Student: What is the starting design, and how does it sit on its target?

The target, 50S ribosomal protein L22 from Candidatus Berkelbacteria: MKTINITKRYAKIAPRKIRIVGYEIKYLTIEKAQRKLFLIKKYGARILEKMLSNGINILNEKNLEKNDFVISAIRADQGPALKRHIPRSRGRTSPLKKFQSHITIELSKK

The starting nanobody: QVQLAESGGGLVQAGGSLRLSCAASGRSISGYIMGWFRQAPGKERDFVAGIHRSGRDTYYADSVKGRFTITRDNYKNTLYLQMDSLKPEDTAVYYCKGSGLIPEAGSVLDVWGQGTLVTVSS

Here is the predicted structure of the unmutated complex.
Amino acid sequence: MKTINITKRYAKIAPRKIRIVGYEIKYLTIEKAQRKLFLIKKYGARILEKMLSNGINILNEKNLEKNDFVISAIRADQGPALKRHIPRSRGRTSPLKKFQSHITIELSKK
Amino acid sequence: QVQLAESGGGLVQAGGSLRLSCAASGRSISGYIMGWFRQAPGKERDFVAGIHRSGRDTYYADSVKGRFTITRDNYKNTLYLQMDSLKPEDTAVYYCKGSGLIPEAGSVLDVWGQGTLVTVSS
């Protein structure tokens, strides 16, 4: 069975936010997923759309048709957090964590 | 920011052709996914066609495959929809959509045109 993996490391988004969008497109054909990602008004959808576009380029380089593939998995693993401090009054700051994700899209032949 | 203006709609007989244009202003569309949607009276807005940033990857609703062709000219900042073999069921207001993001802000940037009416008579 032919599979293609697309990975983006250190994406500036929490894993949960990717997984929510990923559930919307899992098991769809690439074309149906493209349509859905185009409509979803969330930052995670734009990240996944860019990754899917890269996957399509890989398929084209290998002379494979995108219409033969479905999205078989989307995984979001926690990456390193970015620690920041938000300015507050009286010279204080508050800690803030900005989560990152390592995202994998798996494309499998129908 | 970015504004989209559709043109080229009109009345056409079944079997005829029309070419829609979507002129963008304010920003280059080179970083945007672009697409066409349509809305018939009393119905929800339906997807018609989409085209990726490079112009090479396109995708279509099943009802229009083989009859409609989406293209983009990033130099002219314009999106096109060539509609051939038109049928009465293609009658709708056609909307142009652009979808992008602002990476520094972590936010989406979606924009719709105001629409152009296409009427296909029997």
């Amino acid at each position: 069975m032919k599979t293609i993996n697309i990975t983006k490391r250190y994406a500036k988004i929490a894993p949960r936010k990717i997984r929510i969008v990923g559930y919307e497109i899992k098991y769809l054909t690439i074309e149906k997923a493209q349509r859905k990602l185009f409509l979803i008004k969330k930052y995670g959808a734009r990240i996944l759309e860019k990754m899917l576009s890269n996957g399509i380029n890989i398929l084209n380089e290998k002379n494979l048709e995108k219409n033969d593939f479905v999205i078989s998995a989307i995984r979001a693993d926690q990456g390193p957090a970015l620690k920041r401090h938000i300015p507050r009054s009286r010279g204080r700051t508050s800690p803030l964590k900005k989560f990152q994700s390592h995202i994998t899209i798996e494309l499998s032949k129908k | 920011q970015v504004q989209l203006a559709e043109s080229g709609g009109g009345l056409v007989q079944a079997g005829g052709s029309l070419r829609l244009s979507c002129a963008a202003s304010g920003r280059s569309i080179s970083g945007y996914i672009m697409g066409w949607f349509r809305q018939a009276p009393g119905k929800e807005r339906d997807f018609v066609a989409g085209i990726h940033r490079s112009g090479r990857d396109t995708y279509y609703a099943d009802s229009v495959k083989g009859r409609f062709t989406i293209t983009r000219d990033n130099y002219k900042n314009t999106l096109y929809l060539q509609m051939d073999s038109l049928k009465p069921e293609d009658t709708a207001v056609y909307y142009c959509k652009g979808s992008g993001l602002i990476p520094e802000a972590g936010s989406v940037l979606d924009v719709w045109g105001q629409g152009t009416l296409v009427t296909v008579s029997s």

Tutor: It lies mainly against the target's helices. Numbering runs sequentially along each chain, without an antibody scheme. The binder's Ile33 in CDR1, framework residues Phe37 and Phe47, and Lys97 and Ser99 in CDR3 gather around target Phe38. CDR2 meets target Glu31, Gln34, Arg35, Glu49, Ile56 and Lys66, while CDR3 covers the stretch from target Lys41 to Arg46. All the structures and binding outcomes we discuss come from computation, and none has been measured.

Student: We compare each variant with the best design so far, the reference. What does L101Q do?

Tutor: Predicted affinity is much lower. Leu101, in CDR3, rests against target Tyr43 and Arg46, and with glutamine the binder has no reliable placement. An aromatic ring and the carbon stem of an arginine probably suit a nonpolar partner better than an amide.

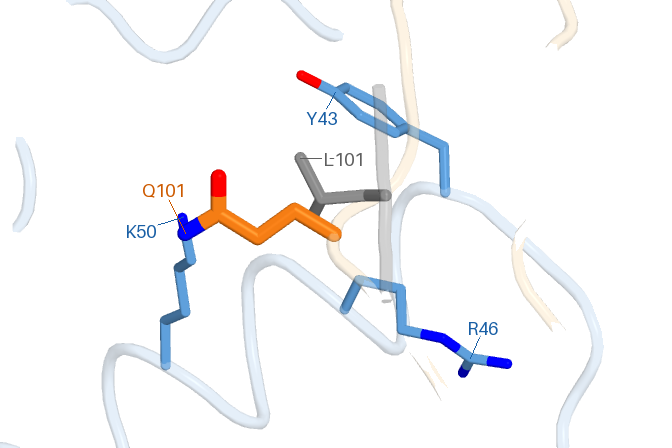
L101Q laid onto the reference pose near target Tyr43, Arg46 and Lys50, with the old side chain gray, the new one orange and target residues blue. Only one of the repeated predictions is pictured each time, with dashes for its possible hydrogen bonds; the text counts only contacts that most of the models share.

Student: What about R53K, in CDR2?

Tutor: It gives far lower predicted affinity. Arg53 forms a salt bridge with target Glu49, whereas the lysine variant cannot be positioned with confidence. The charge is unchanged, so arginine's reach and its broad, hydrogen-bonding guanidinium group may be what matter.

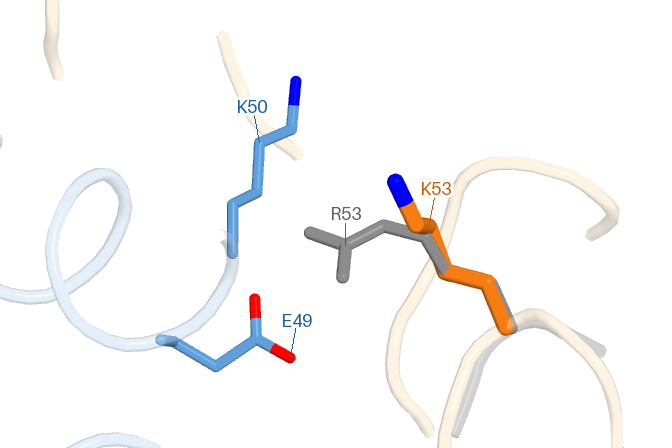
R53K laid onto the reference pose, with target Glu49 and Lys50.

Student: And G35I, in CDR1?

Tutor: Predicted affinity falls steeply. The binder's Gly35 only grazes target Phe38, and isoleucine leaves the binding mode uncertain. Glycine may provide the room that ring needs, which a branched side chain would take away.

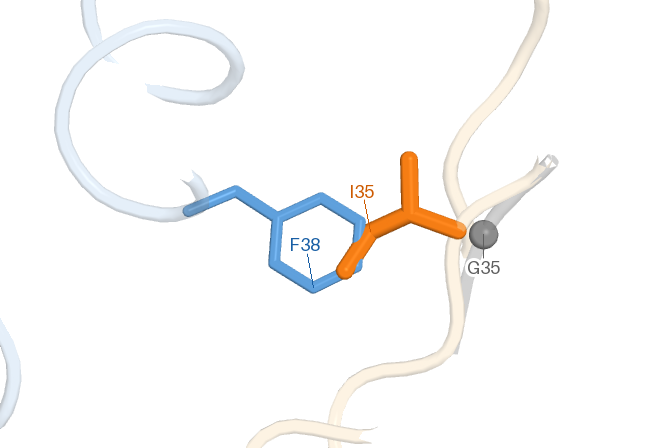
G35I laid onto the reference pose, with target Phe38.

Student: How does L101E+V108I+D110P fare?

Tutor: Much lower predicted affinity, with no dependable pose. In the reference, these CDR3 residues all touch target Arg46: Leu101 and Val108 lean on it, and Asp110 forms a salt bridge. Val108 also meets target Lys41 and Lys42. The variant puts a charge in a nonpolar position, enlarges the valine and replaces the bridging acid with a rigid proline. Any of these could contribute.

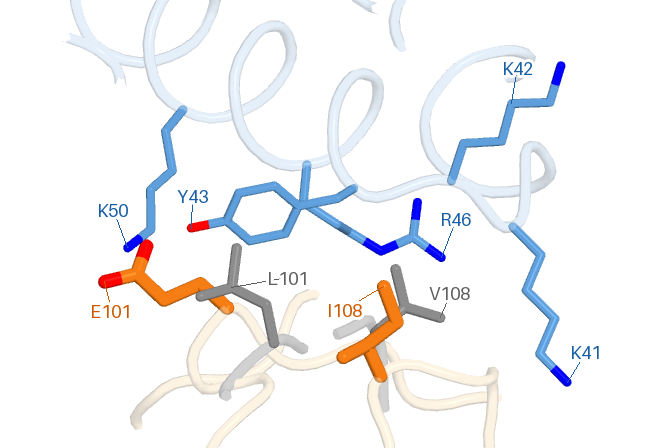
L101E and V108I laid onto the reference pose, with target Lys41, Lys42, Tyr43, Arg46 and Lys50.

Student: What happens with Y59F, in CDR2?

Tutor: Predicted affinity is higher, and this variant becomes the reference. Tyr59 lies against target Glu31, Gln34 and Arg35. Phenylalanine keeps those contacts and reaches target Phe38 too. Shedding the hydroxyl plausibly lets the ring settle closer to that nonpolar side chain.

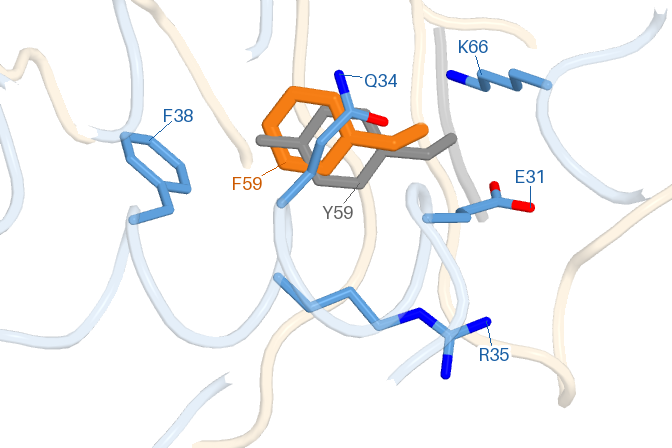
Y59F with target Glu31, Gln34, Arg35, Phe38 and Lys66.

Student: Where does K97Y lead?

Tutor: To a large drop in predicted affinity. Lys97 lies along target Phe38 and hydrogen-bonds to its backbone, despite the like charge of target Arg46 nearby. Tyrosine removes that charge but yields no trustworthy pose. The slender lysine's fit and hydrogen bond seem to outweigh any repulsion.

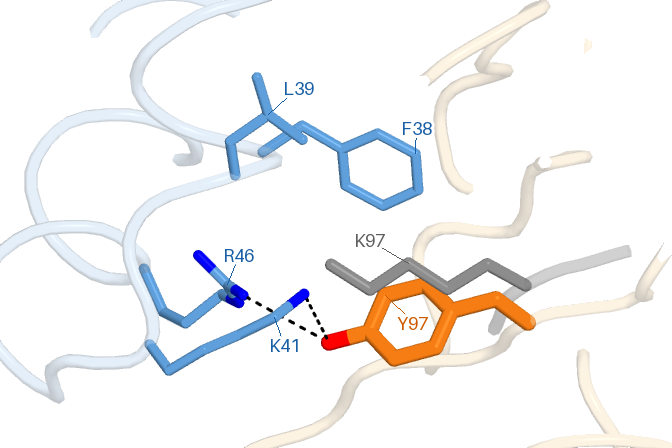
K97Y with target Phe38, Leu39, Lys41 and Arg46.

Student: And T58I, in CDR2?

Tutor: Here predicted affinity is far lower. Thr58 hydrogen-bonds through its backbone to target Lys66, which isoleucine hardly reaches. Elsewhere, the binder's Arg53 loses its salt bridge to target Glu49, its Tyr60 loses a backbone hydrogen bond to target Glu31, and its Val108 trades target Lys41 for Tyr43. Such scattered changes suggest that the binder shifts, so even a backbone contact may depend on the side chain.

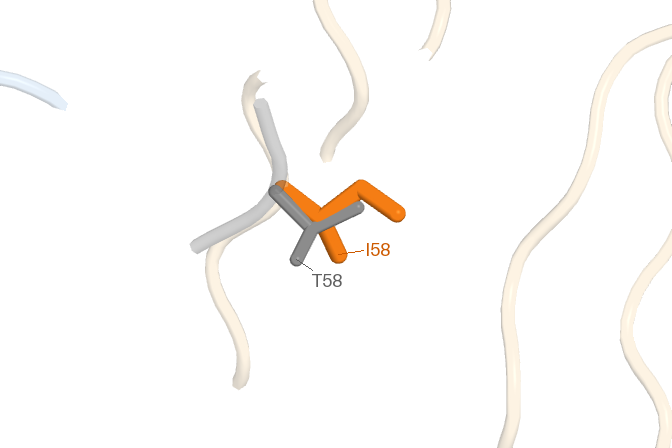
T58I, with no target residue close enough to be drawn.

Student: What of its neighbor, with D57L?

Tutor: Predicted affinity is again much lower. Asp57 hydrogen-bonds to target Gln34, forms a salt bridge with target Lys66 and sits against target Ile56. Leucine has a similar shape but can make neither polar interaction, which may be why no convincing pose emerges.

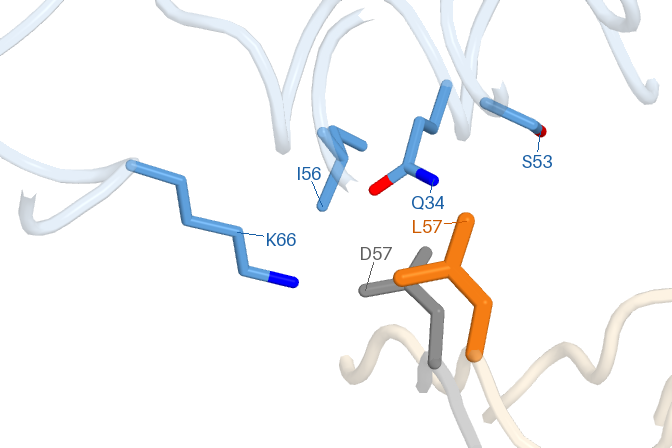
D57L with target Gln34, Ser53, Ile56 and Lys66.

Student: What does G106F do, in CDR3?

Tutor: Predicted affinity is about the same, so the reference keeps glycine. Gly106 just brushes target Tyr43, while phenylalanine rests on both Tyr43 and Lys12 of the target. There is evidently room for a ring, but the contacts don't explain why it brings no gain.

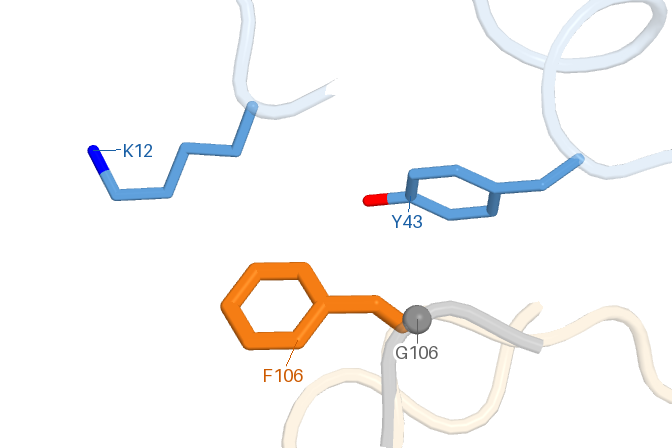
G106F with target Lys12 and Tyr43.

Student: How about L101M?

Tutor: This one has higher predicted affinity and is carried forward alongside Y59F. Methionine keeps leucine's contacts with target Tyr43 and Arg46, and the backbone of the binder's Gly100 gains a hydrogen bond to that arginine. Unlike glutamine, methionine is nonpolar, and being more flexible than leucine, it may let the loop sit more snugly.

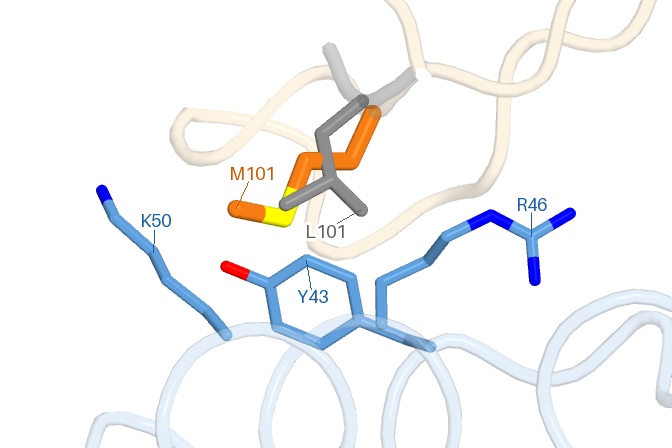
L101M with target Tyr43, Arg46 and Lys50.

Student: And A105R, in the same loop?

Tutor: It leaves predicted affinity essentially unchanged and is not kept. Neither alanine nor arginine makes a lasting contact with the target here, so the side chain probably faces solvent.

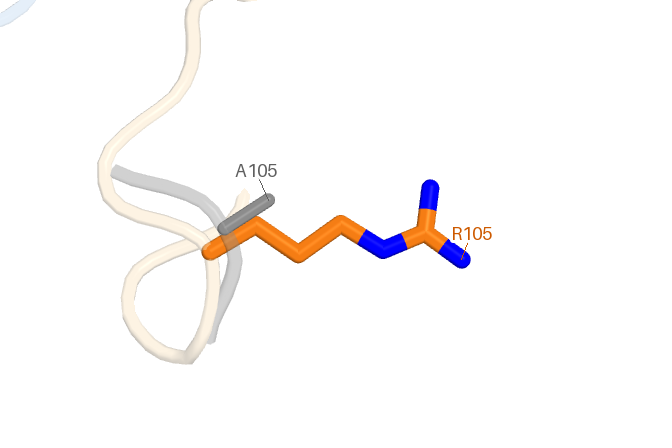
A105R, with no target residue near enough to be drawn.

Student: What comes of H52W+T58Q+F59W?

Tutor: Far lower predicted affinity, and no settled pose. In the reference, His52 hydrogen-bonds to target Gln34, Glu49 and Ser53, Thr58 holds target Lys66 through its backbone, and Phe59 lies beside target Phe38. Two tryptophans could overcrowd this part of CDR2, but their effects cannot be separated from each other or from the glutamine's.

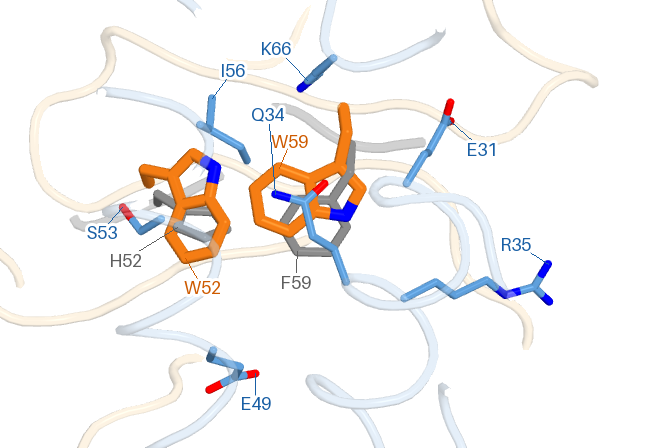
H52W and F59W with target Glu31, Gln34, Arg35, Glu49, Ser53, Ile56 and Lys66.

Student: What does D57G give?

Tutor: Predicted affinity drops sharply. Glycine barely reaches target Gln34 and Lys66, and aspartate's hydrogen bond, salt bridge and contact with target Ile56 all disappear. The binder's His52 now leans on target Gln34, but its Tyr60 loses the backbone bond to target Glu31. Since both leucine and glycine fare poorly, the carboxylate is the likely requirement.

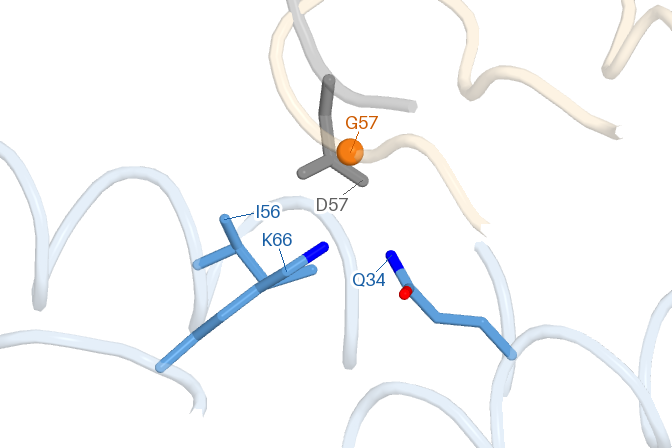
D57G with target Gln34, Ile56 and Lys66.

Student: And I33H, in CDR1?

Tutor: The variant has much lower predicted affinity. Ile33 touches target Phe38 and Glu49, but histidine keeps only Glu49. The binder's Arg53 also loses its salt bridge to that glutamate and ends up near the like charge of target Lys50. A hydrogen bond gained between binder Ser99 and target Arg46 does not compensate. A nonpolar, aliphatic side chain seems to suit this spot better than a polar ring.

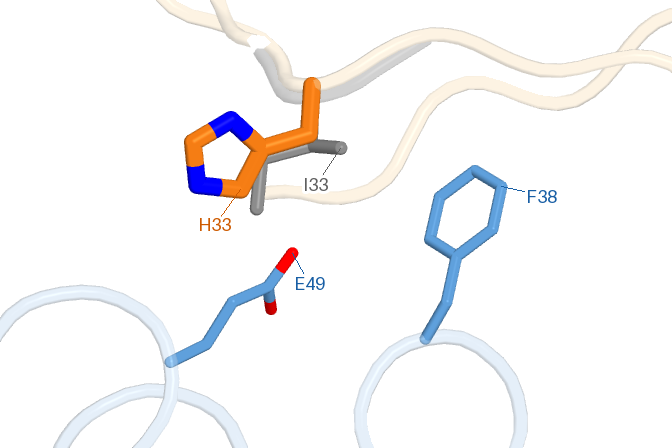
I33H with target Phe38 and Glu49.

Student: How does G106A compare?

Tutor: Predicted affinity hardly moves, and the reference stands. Alanine makes fuller contact with target Tyr43 than glycine does, but as with phenylalanine, extra nonpolar contact here appears to add little.

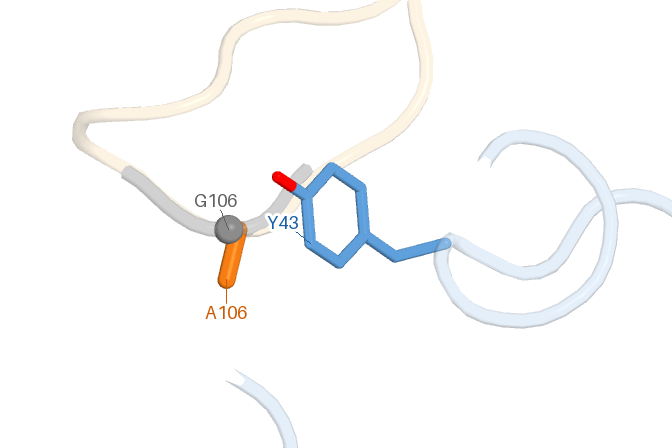
G106A with target Tyr43.

Student: What is the result for F59H?

Tutor: A much lower predicted affinity. Histidine still meets target Glu31 and Gln34 but loses target Arg35 and Phe38, and the salt bridge from binder Asp62 to that arginine goes too. Taken with the tyrosine comparison, this suggests the site prefers a fully nonpolar six-membered ring.

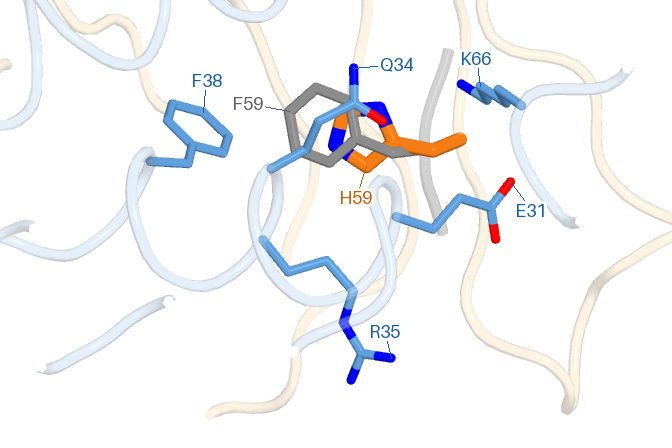
F59H with target Glu31, Gln34, Arg35, Phe38 and Lys66.

Student: And I33V+G100S+G106R?

Tutor: Predicted affinity is higher, making this the new reference. Val33 keeps isoleucine's contacts with target Phe38 and Glu49. Ser100 gives up glycine's backbone hydrogen bond to target Arg46, while the binder's Ser99 gains a hydrogen bond to it. Arg106 goes well beyond glycine, hydrogen-bonding to the backbones of target Lys12 and Phe99 and lying against target Lys12, Tyr43 and Lys98, despite Lys98's like charge. Those backbone bonds are a plausible source of the gain, but no variant isolates any of the three substitutions.

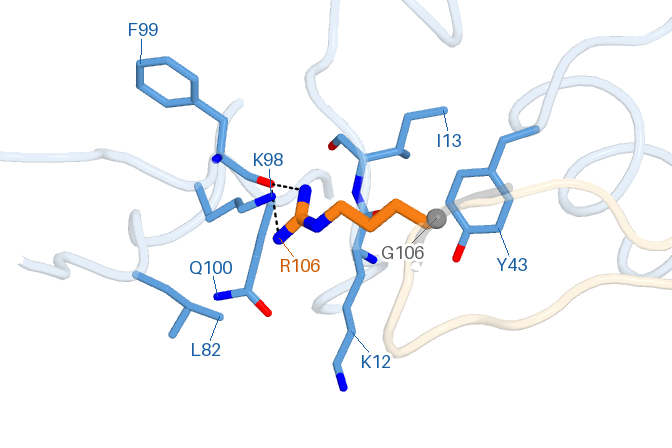
G106R with target Lys12, Ile13, Tyr43, Leu82, Lys98, Phe99 and Gln100.

Student: Which design is best overall?

Tutor: The one carrying I33V+Y59F+G100S+L101M+G106R. Its predicted affinity is far higher than the starting design's, and its interface is modelled with confidence.

Its sequence is: QVQLAESGGGLVQAGGSLRLSCAASGRSISGYVMGWFRQAPGKERDFVAGIHRSGRDTFYADSVKGRFTITRDNYKNTLYLQMDSLKPEDTAVYYCKGSSMIPEARSVLDVWGQGTLVTVSS

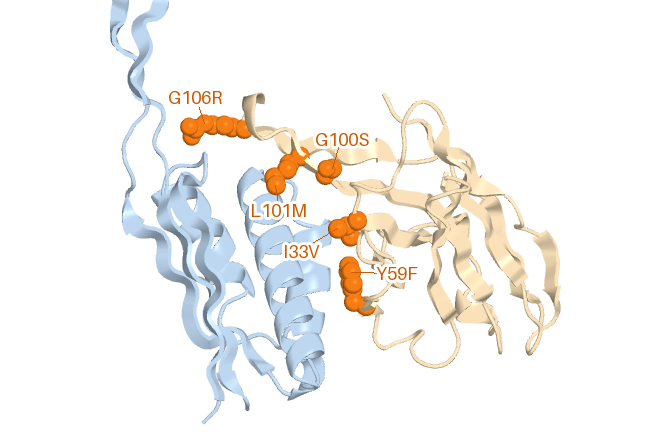
The whole final complex, with the target pale blue, the binder pale orange and the side chains that differ from the start as orange spheres.

Student: So what does this target want from a binder?

Tutor: The predictions favor a close, largely nonpolar fit around target Phe38: isoleucine or valine at binder position 33, phenylalanine at 59, and glycine leaving room at 35. The binder's Phe37 and Phe47, never varied, line the same site, and Lys97 anchors the target backbone there.

Around this center, they favor specific polar partners: binder Arg53 for target Glu49, and binder Asp57 and Thr58 for target Lys66, with the aspartate also holding target Gln34. Against target Tyr43 and Arg46 they prefer a flexible, nonpolar methionine at binder position 101, with Asp110 pairing with the arginine. Binder Arg106 extends the interface to the backbone of the target's loops, though its benefit appears only in combination.

They disfavor polar replacements at binder positions 33, 59 and 101, added bulk at 35 or 97, isoleucine at 58, loss of the acid at 57, and even lysine for arginine at 53. Arginine at 105, or nonpolar bulk alone at 106, is predicted to make little difference.